# A nanobody against a flatfish lysozyme g

An arginine on one helix of lysozyme g from flatfish (Pleuronectoidei) met a pair of aspartates on the starting nanobody. Beside it lay an isoleucine and a tyrosine, and a second helix, rich in glutamate, made up much of the remaining site. All structures here were computed, as was every judgment of whether a change strengthened, weakened or preserved binding.

Target sequence: MTYGGIVVITDSGASWHTAEHYKLTCQGVDACRTIAKTHSERIRNYKTEIEGVGRIYGIESTLTAAISSRESRARYVVHDGWEDWNPSRQAYNAWGLMQVDVNPNGGGHTARGEWDSVEHLCQATEILVYFIDQIRKKISDLSKEQQLKGAIAAYNAGDRKVHSYAKVEENTTGIDYSDDGVGRAEWYEHNRFNG

Starting nanobody: QVQLVESGGGLVQAGGSLRLSCAASESISSFYFVGWFRQAPGPEREFVATIFLDDGAAYYRNSVKGRFTISRDNAKNTVYLQMNNMKPEDTAVYYCAASRRQYSFLSEGYDYWGQGTQVTVSS

Predicted structure:
Amino acid sequence: MTYGGIVVITDSGASWHTAEHYKLTCQGVDACRTIAKTHSERIRNYKTEIEGVGRIYGIESTLTAAISSRESRARYVVHDGWEDWNPSRQAYNAWGLMQVDVNPNGGGHTARGEWDSVEHLCQATEILVYFIDQIRKKISDLSKEQQLKGAIAAYNAGDRKVHSYAKVEENTTGIDYSDDGVGRAEWYEHNRFNG
Amino acid sequence: QVQLVESGGGLVQAGGSLRLSCAASESISSFYFVGWFRQAPGPEREFVATIFLDDGAAYYRNSVKGRFTISRDNAKNTVYLQMNNMKPEDTAVYYCAASRRQYSFLSEGYDYWGQGTQVTVSS
Repeated sequence: MTYGGIVVITDSGASWHTAEHYKLTCQGVDACRTIAKTHSERIRNYKTEIEGVGRIYGIESTLTAAISSRESRARYVVHDGWEDWNPSRQAYNAWGLMQVDVNPNGGGHTARGEWDSVEHLCQATEILVYFIDQIRKKISDLSKEQQLKGAIAAYNAGDRKVHSYAKVEENTTGIDYSDDGVGRAEWYEHNRFNG
Repeated sequence: QVQLVESGGGLVQAGGSLRLSCAASESISSFYFVGWFRQAPGPEREFVATIFLDDGAAYYRNSVKGRFTISRDNAKNTVYLQMNNMKPEDTAVYYCAASRRQYSFLSEGYDYWGQGTQVTVSS
């Protein structure tokens, strides 16, 4: 396992804000597991692609599943795979299952492949791997697992906004992005994308 | 120097079949994976399929799943792309590519490239 094990990462699951967005009456680990289970049938449709990408990059496929669940609910998003309309650009900022950021003033990527393709998943996973490297360089003395969790947070907020492991969530959406992501990934690990 | 030579391209009618070959100048088992890309008019080569050479696992772009099959023959140092039920949108120059590093399925992850072979699908 090149980048550490997802099941050994301590997490607190989904915040109440995230849980409320899904109309749940629970929060924390129970909420992220419920959400992961809810999306599992759709995730299963992409199992082969997700596993292939995990193989090439050494990223646990359950993490790719978790990010797809969090970013797009593992489904075709309303605007032909695009989200996050930007009026001043006259364009959408985010693409595909893992919502790759194409905003020139943000992630600045050029979308690769169809919204649910191996190409898209590869691009998104390369971004995550880039953030693992950036977190490792930026914050000394992290374990591989801590680097991975920091990179999950950076996938959402950017590595510039991840200042320390102790405050890893401070700038993430819902202040729970990596906790929720890890929690969903742990559910997928134990349930192998079961519907 | 590693050389990859594609062959088998040509003109085919929609619904037809074509098989591309990629012959390597050395043992293909020296690579982690070999893939096919294609380029229609435009700046980027589009991923089509890749095969891992240790166990034969294959991965495809969504639009060719069920129609295209990538395979290998280690004895002939050759990788094949069988293209069935072809459509006009499959028209492109097809490139074989190989990598000795487990780096990326995207075009940037391939170290060696063939010269390309034209495939044209008429309606």

Residues are numbered sequentially along each chain, without an antibody scheme. Each trial modified the working design, the best found up to that point.

## 1. L106F

The binder's L106, in CDR3, lay against target residues R112, E119 and C122. With phenylalanine there, predicted binding was stronger, and this became the working design. The ring kept those neighbors and reached target Q123 and E126, while binder N62 gained a hydrogen bond to target E114. The broader nonpolar face probably covered more of the helix.

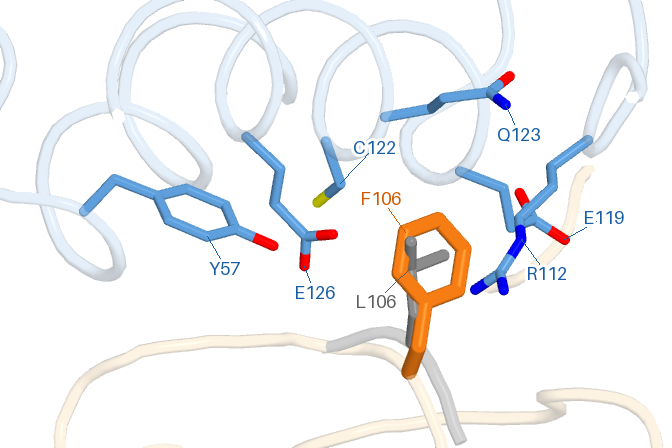
L106F near target R112, E119, C122, Q123 and E126, with the old side chain gray, the new one orange and target residues blue. Dashes in these pictures mark polar contacts in a single prediction; only those that persist from model to model count as bonds in the text.

## 2. F52W

In CDR2, the binder's F52 rested on target R55 and I56. Tryptophan was predicted to be tolerated, with no clear gain, so F52 stayed. The larger ring touched the same residues, suggesting spare room but little more to grip.

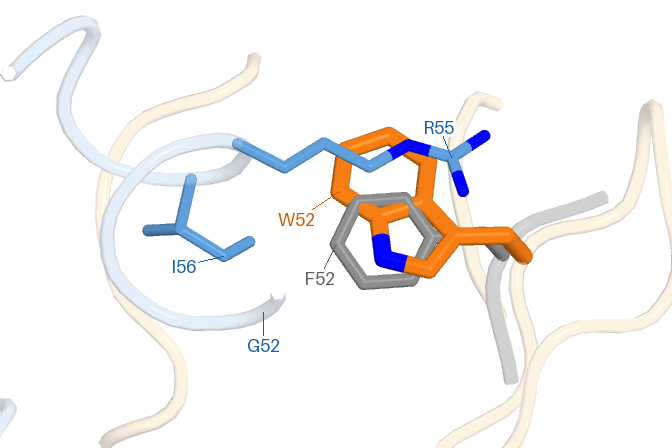
F52W beside target G52, R55 and I56.

## 3. F105L

The binder's F105, in CDR3, sat among target G52, I56, V118 and C122, its backbone hydrogen-bonded to target Y57. The leucine variant scored above the working design and replaced it. L105 gave up G52, picked up E119 and kept the rest, and a backbone hydrogen bond formed between binder Y103 and target I56. A smaller, branched side chain may have let the loop settle better between the helices.

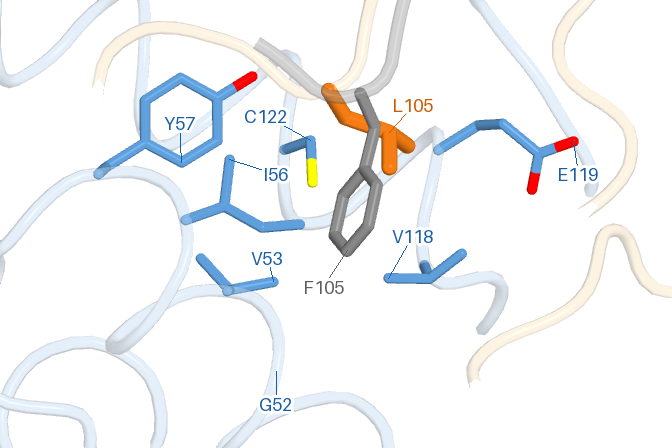
F105L among target G52, I56, Y57, V118, E119 and C122.

## 4. F106Y

Tyrosine added a hydroxyl to the binder's F106, which contacted target R112, E119, C122, Q123 and E126. The modelled interaction became far weaker, and the change was dropped. No reliable pose emerged, so contacts could not explain the loss. The hydroxyl may have been crowded, or buried without a suitable partner.

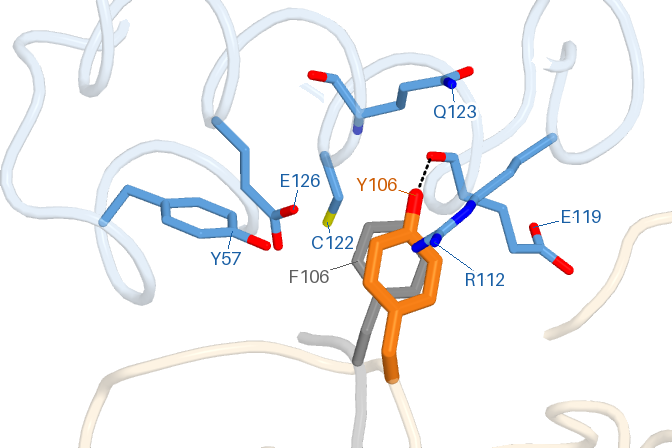
F106Y with target R112, E119, C122, Q123 and E126.

## 5. Y59D

The binder's Y59, in CDR2, covered target T48 and G52. Aspartate was computed to be highly unfavorable and was not kept. The complex could not be modelled with confidence. Glycine leaves a flat patch on a helix that suits an aromatic ring, and aspartate probably uncovered it while bringing negative charge near target E51.

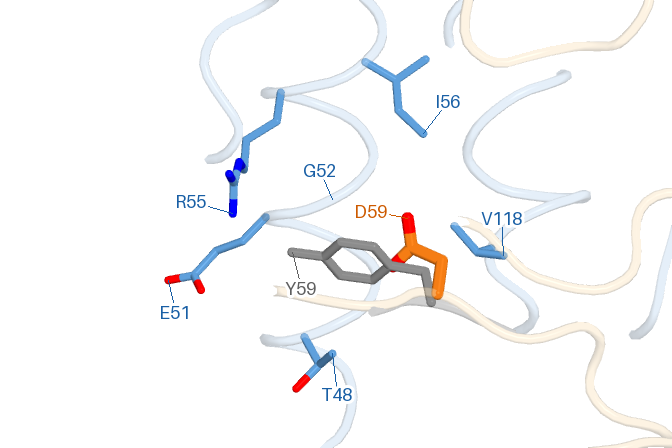
Y59D, laid onto the earlier design's pose, near target T48, E51 and G52.

## 6. F106W

Tryptophan enlarged the binder's ring at 106, which lay on target R112, E119, C122, Q123 and E126. This variant scored far below the working design, so F106 remained. W106 hydrogen-bonded to E126 but lost C122. Elsewhere, binder S104 lost its hydrogen bond to target Y57, binder L105 left target V118, and binder N62 no longer rested on target E114. The extra bulk apparently displaced neighboring contacts, outweighing the new bond.

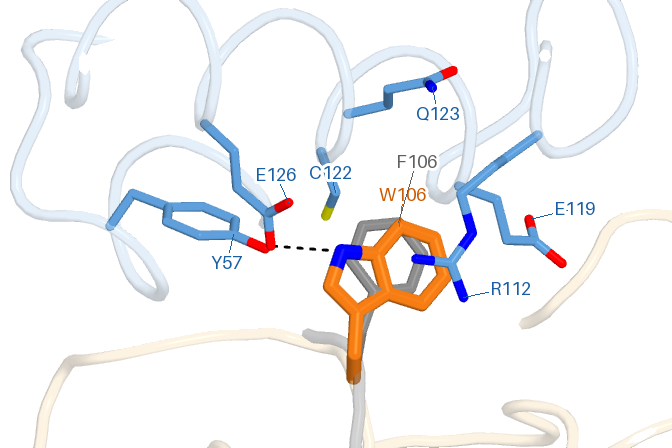
F106W with target Y57, R112, E119, C122, Q123 and E126.

## 7. A57T/F106Y

The binder's A57, in CDR2, only grazed target R55, whereas its F106 lay broadly against the helix bearing target C122. Together, the changes were predicted to be severely damaging, and neither was kept. The binder's placement was uncertain. F106Y alone had already caused a large loss, so little could be learned about threonine.

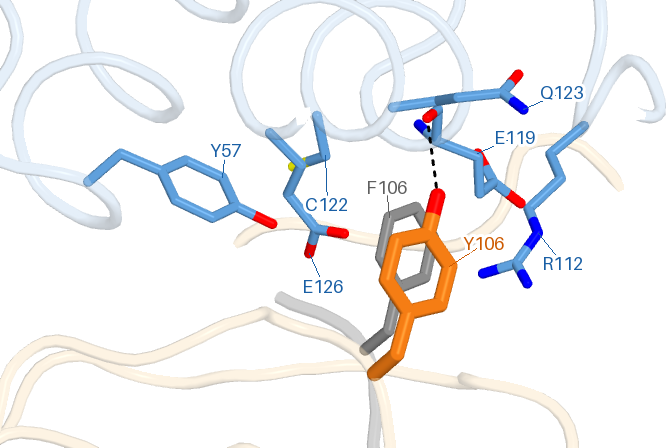
F106Y near target R112, E119, C122, Q123 and E126.

## 8. F106K

Lysine put a positive charge where the binder's F106 touched target E119 and E126, along with R112, C122 and Q123. Predicted binding was much weaker, and the phenylalanine stayed. There was no trustworthy pose to inspect. Nearby glutamates do not guarantee a useful salt bridge: lysine presumably packed less well than the ring, and R112 may have repelled it.

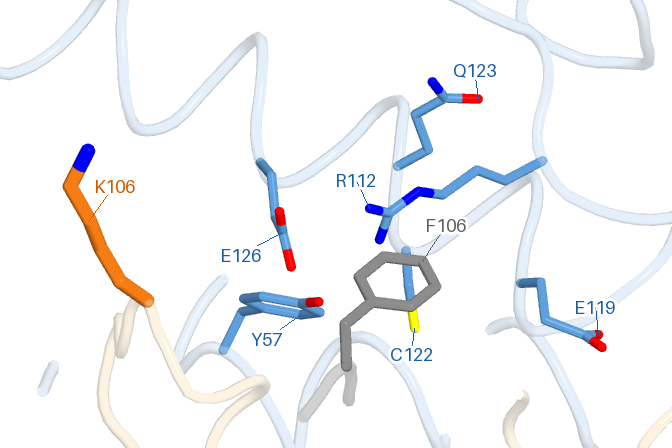
F106K, laid onto the earlier design's pose, near target R112, E119, C122 and E126.

## 9. Q102N/F106R

The binder's Q102, in CDR3, hydrogen-bonded to the backbone of target R55 and leaned on I56, while its F106 covered target C122 and its neighbors. Shortening the first and charging the second was computed to be very unfavorable, leaving the working design unchanged. No dependable pose was found. Asparagine may have fallen short of the backbone, and arginine may have shared lysine's problem, but their effects could not be separated.

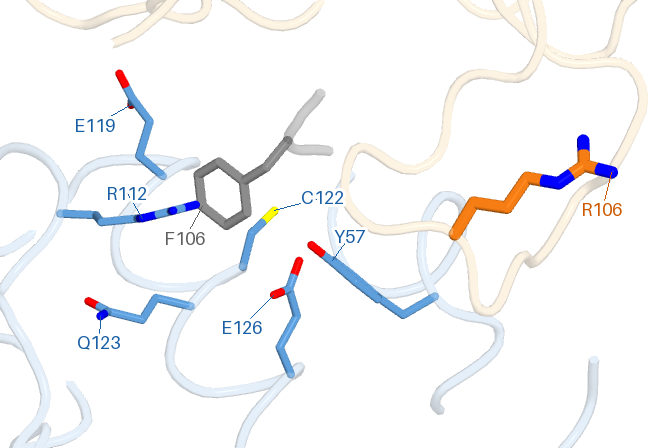
F106R, laid onto the earlier design's pose, near target R112, E119, C122 and E126.

## 10. Q102F

Phenylalanine replaced the binder's Q102, which touched target I56 and the R55 backbone. The modelled interaction grew weaker, so glutamine was retained. The ring still met I56 but could not form the hydrogen bond. Binder Y103 also lost its backbone bond to I56, and binder S104 stopped packing against target Y57. The glutamine amide probably helped hold this stretch of CDR3 in place.

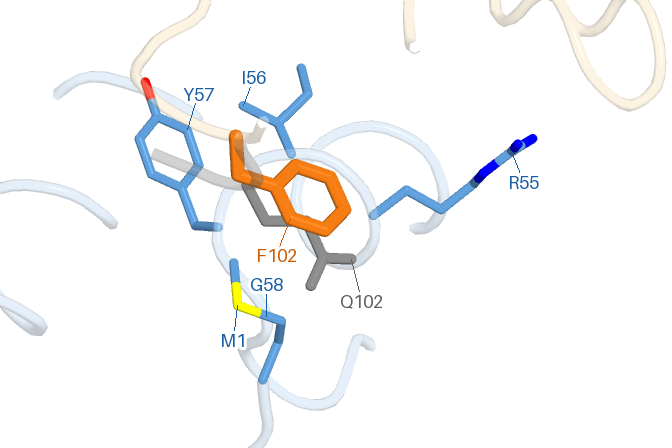
Q102F beside target R55, I56, Y57 and G58.

## 11. D55E/L105F

The binder's D55, in CDR2, formed a salt bridge with target R55, and its L105 nestled against target I56, V118, E119 and C122. The double variant scored below the working design and was set aside. E55 kept the salt bridge, and binder E108 gained one with target R112. However, F105 lost E119, its backbone bond to target Y57 disappeared, and binder Y103 and S104 lost their bonds to target I56 and Y57, respectively. Reversing trial 3 could account for the decline, leaving the effect of glutamate unresolved.

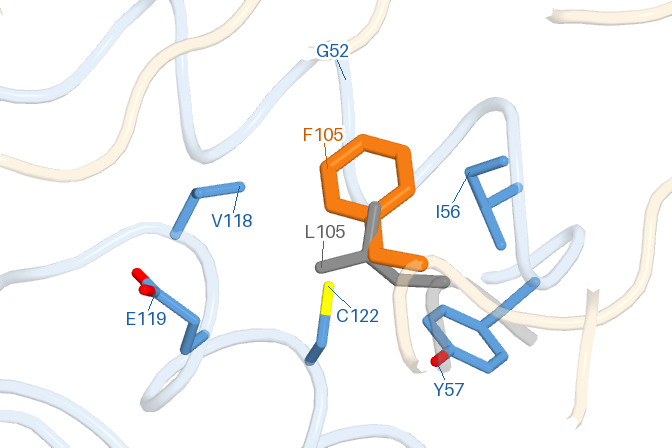
L105F among target G52, I56, Y57, V118, E119 and C122.

## 12. F52I/Y59G

These changes removed both the binder's F52 ring, lying on target R55 and I56, and its Y59 ring, lying on target T48 and G52. Predicted binding fell sharply, and the pair was discarded. The model offered no convincing pose. Given trial 5, loss of Y59 was a plausible cause, although this trial could not isolate it.

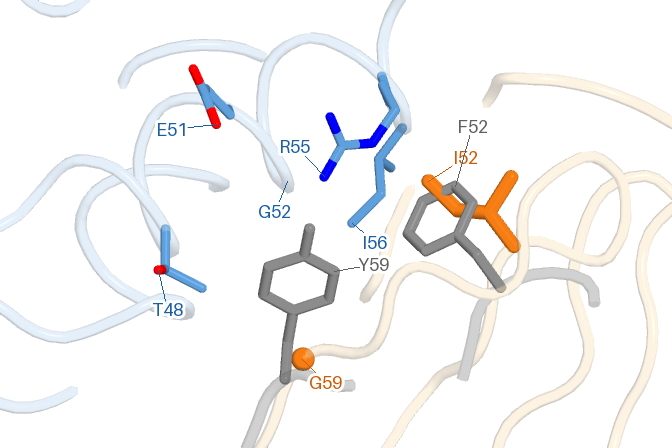
F52I/Y59G near target T48, E51, G52, R55 and I56.

## 13. D55N

Asparagine preserved the shape of the binder's D55 but removed the charge that paired with target R55. The change was computed to be unfavorable, and aspartate stayed. N55 still hydrogen-bonded to the arginine, so the lost electrostatic attraction was the likely cost.

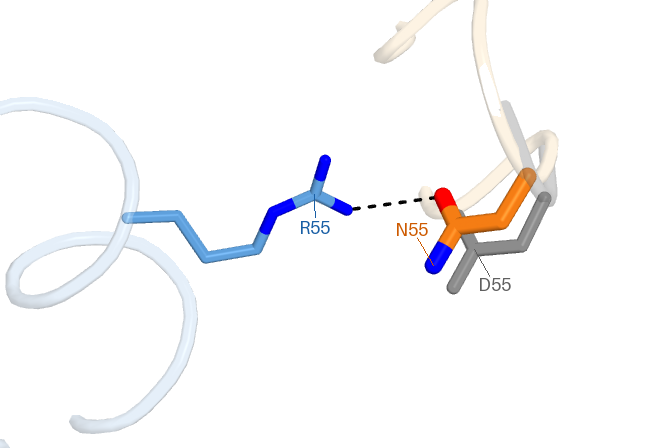
D55N beside target R55.

## 14. F52I/Y103R

The binder's F52 packed against target R55 and I56, while its Y103, in CDR3, bonded to I56 backbone to backbone. This pair was predicted to be advantageous and entered the working design. I52 touched only R55, and R103 kept the backbone bond. Binder Y32, in CDR1, gained a hydrogen bond to the R55 backbone, and binder Q102 reached target Y57. The loops may have settled closer, but neither change could be credited alone. Isoleucine was evidently acceptable here, which further implicated Y59G in trial 12.

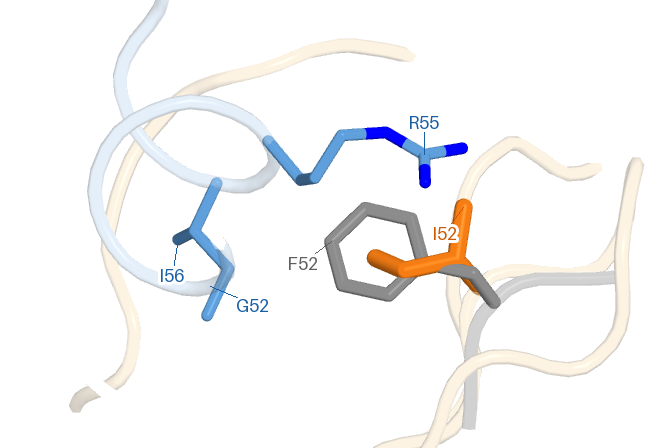
F52I beside target G52, R55 and I56.

## 15. A57W/F106Q

Tryptophan replaced the binder's A57, at the fringe of target R55, and glutamine replaced its F106, on the helix bearing target C122. The modelled interaction was far weaker, and neither change was carried forward. Without a reliable pose, the cause remained open. A polar residue at 106 fitted the earlier pattern, but the tryptophan might also have caused crowding.

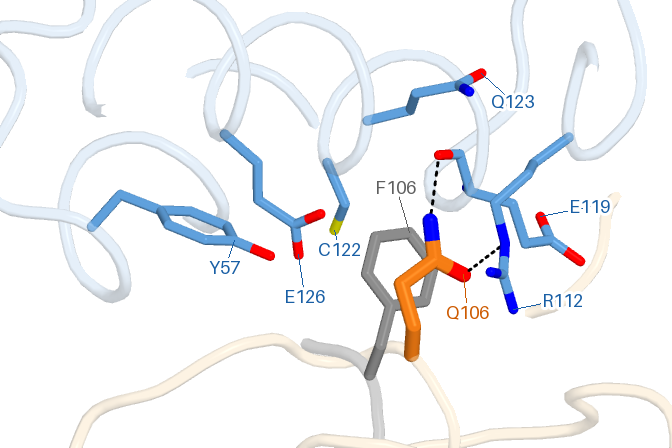
F106Q near target R112, E119, C122, Q123 and E126.

## What the predictions favor

The best design carried F52I/Y103R/F105L/L106F. It scored far above the starting nanobody, and its interface was modelled with confidence.

Final nanobody: QVQLVESGGGLVQAGGSLRLSCAASESISSFYFVGWFRQAPGPEREFVATIILDDGAAYYRNSVKGRFTISRDNAKNTVYLQMNNMKPEDTAVYYCAASRRQRSLFSEGYDYWGQGTQVTVSS

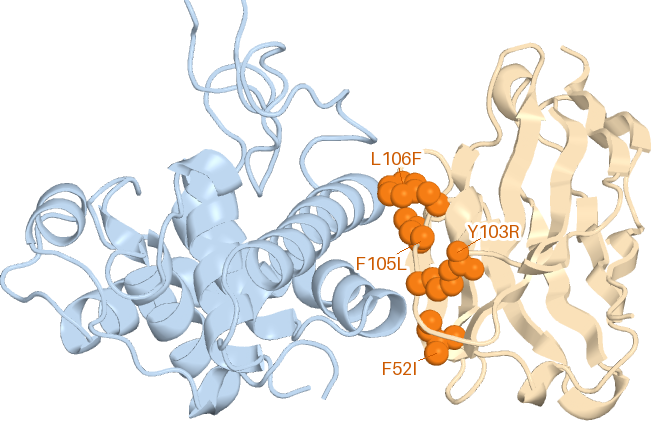
The final complex, with the target pale blue, the binder pale orange and side chains that differ from the start as orange spheres.

The predictions favor a closely fitted nonpolar center in CDR3: leucine at binder 105, against target I56, V118 and C122, and phenylalanine at 106, across the target helix from E119 to E126. Around it, they favor glutamine at 102 to bond with the target R55 backbone, negative charge at 55 to pair with that arginine's side chain, and tyrosine at 59 over target T48 and G52.

Binder position 52 appeared to accept varied hydrophobic side chains, and 103 made its contact through the backbone; isoleucine and arginine there were favored as a pair. The binder's D54, R61 and K65 formed salt bridges with target R55, E119 and E49, respectively, and its S104 bonded to target Y57 and E126, but none was varied.

The predictions argue against larger, polar or charged side chains at binder 106, phenylalanine at 102 or 105, neutralizing D55, and giving up the ring at 59.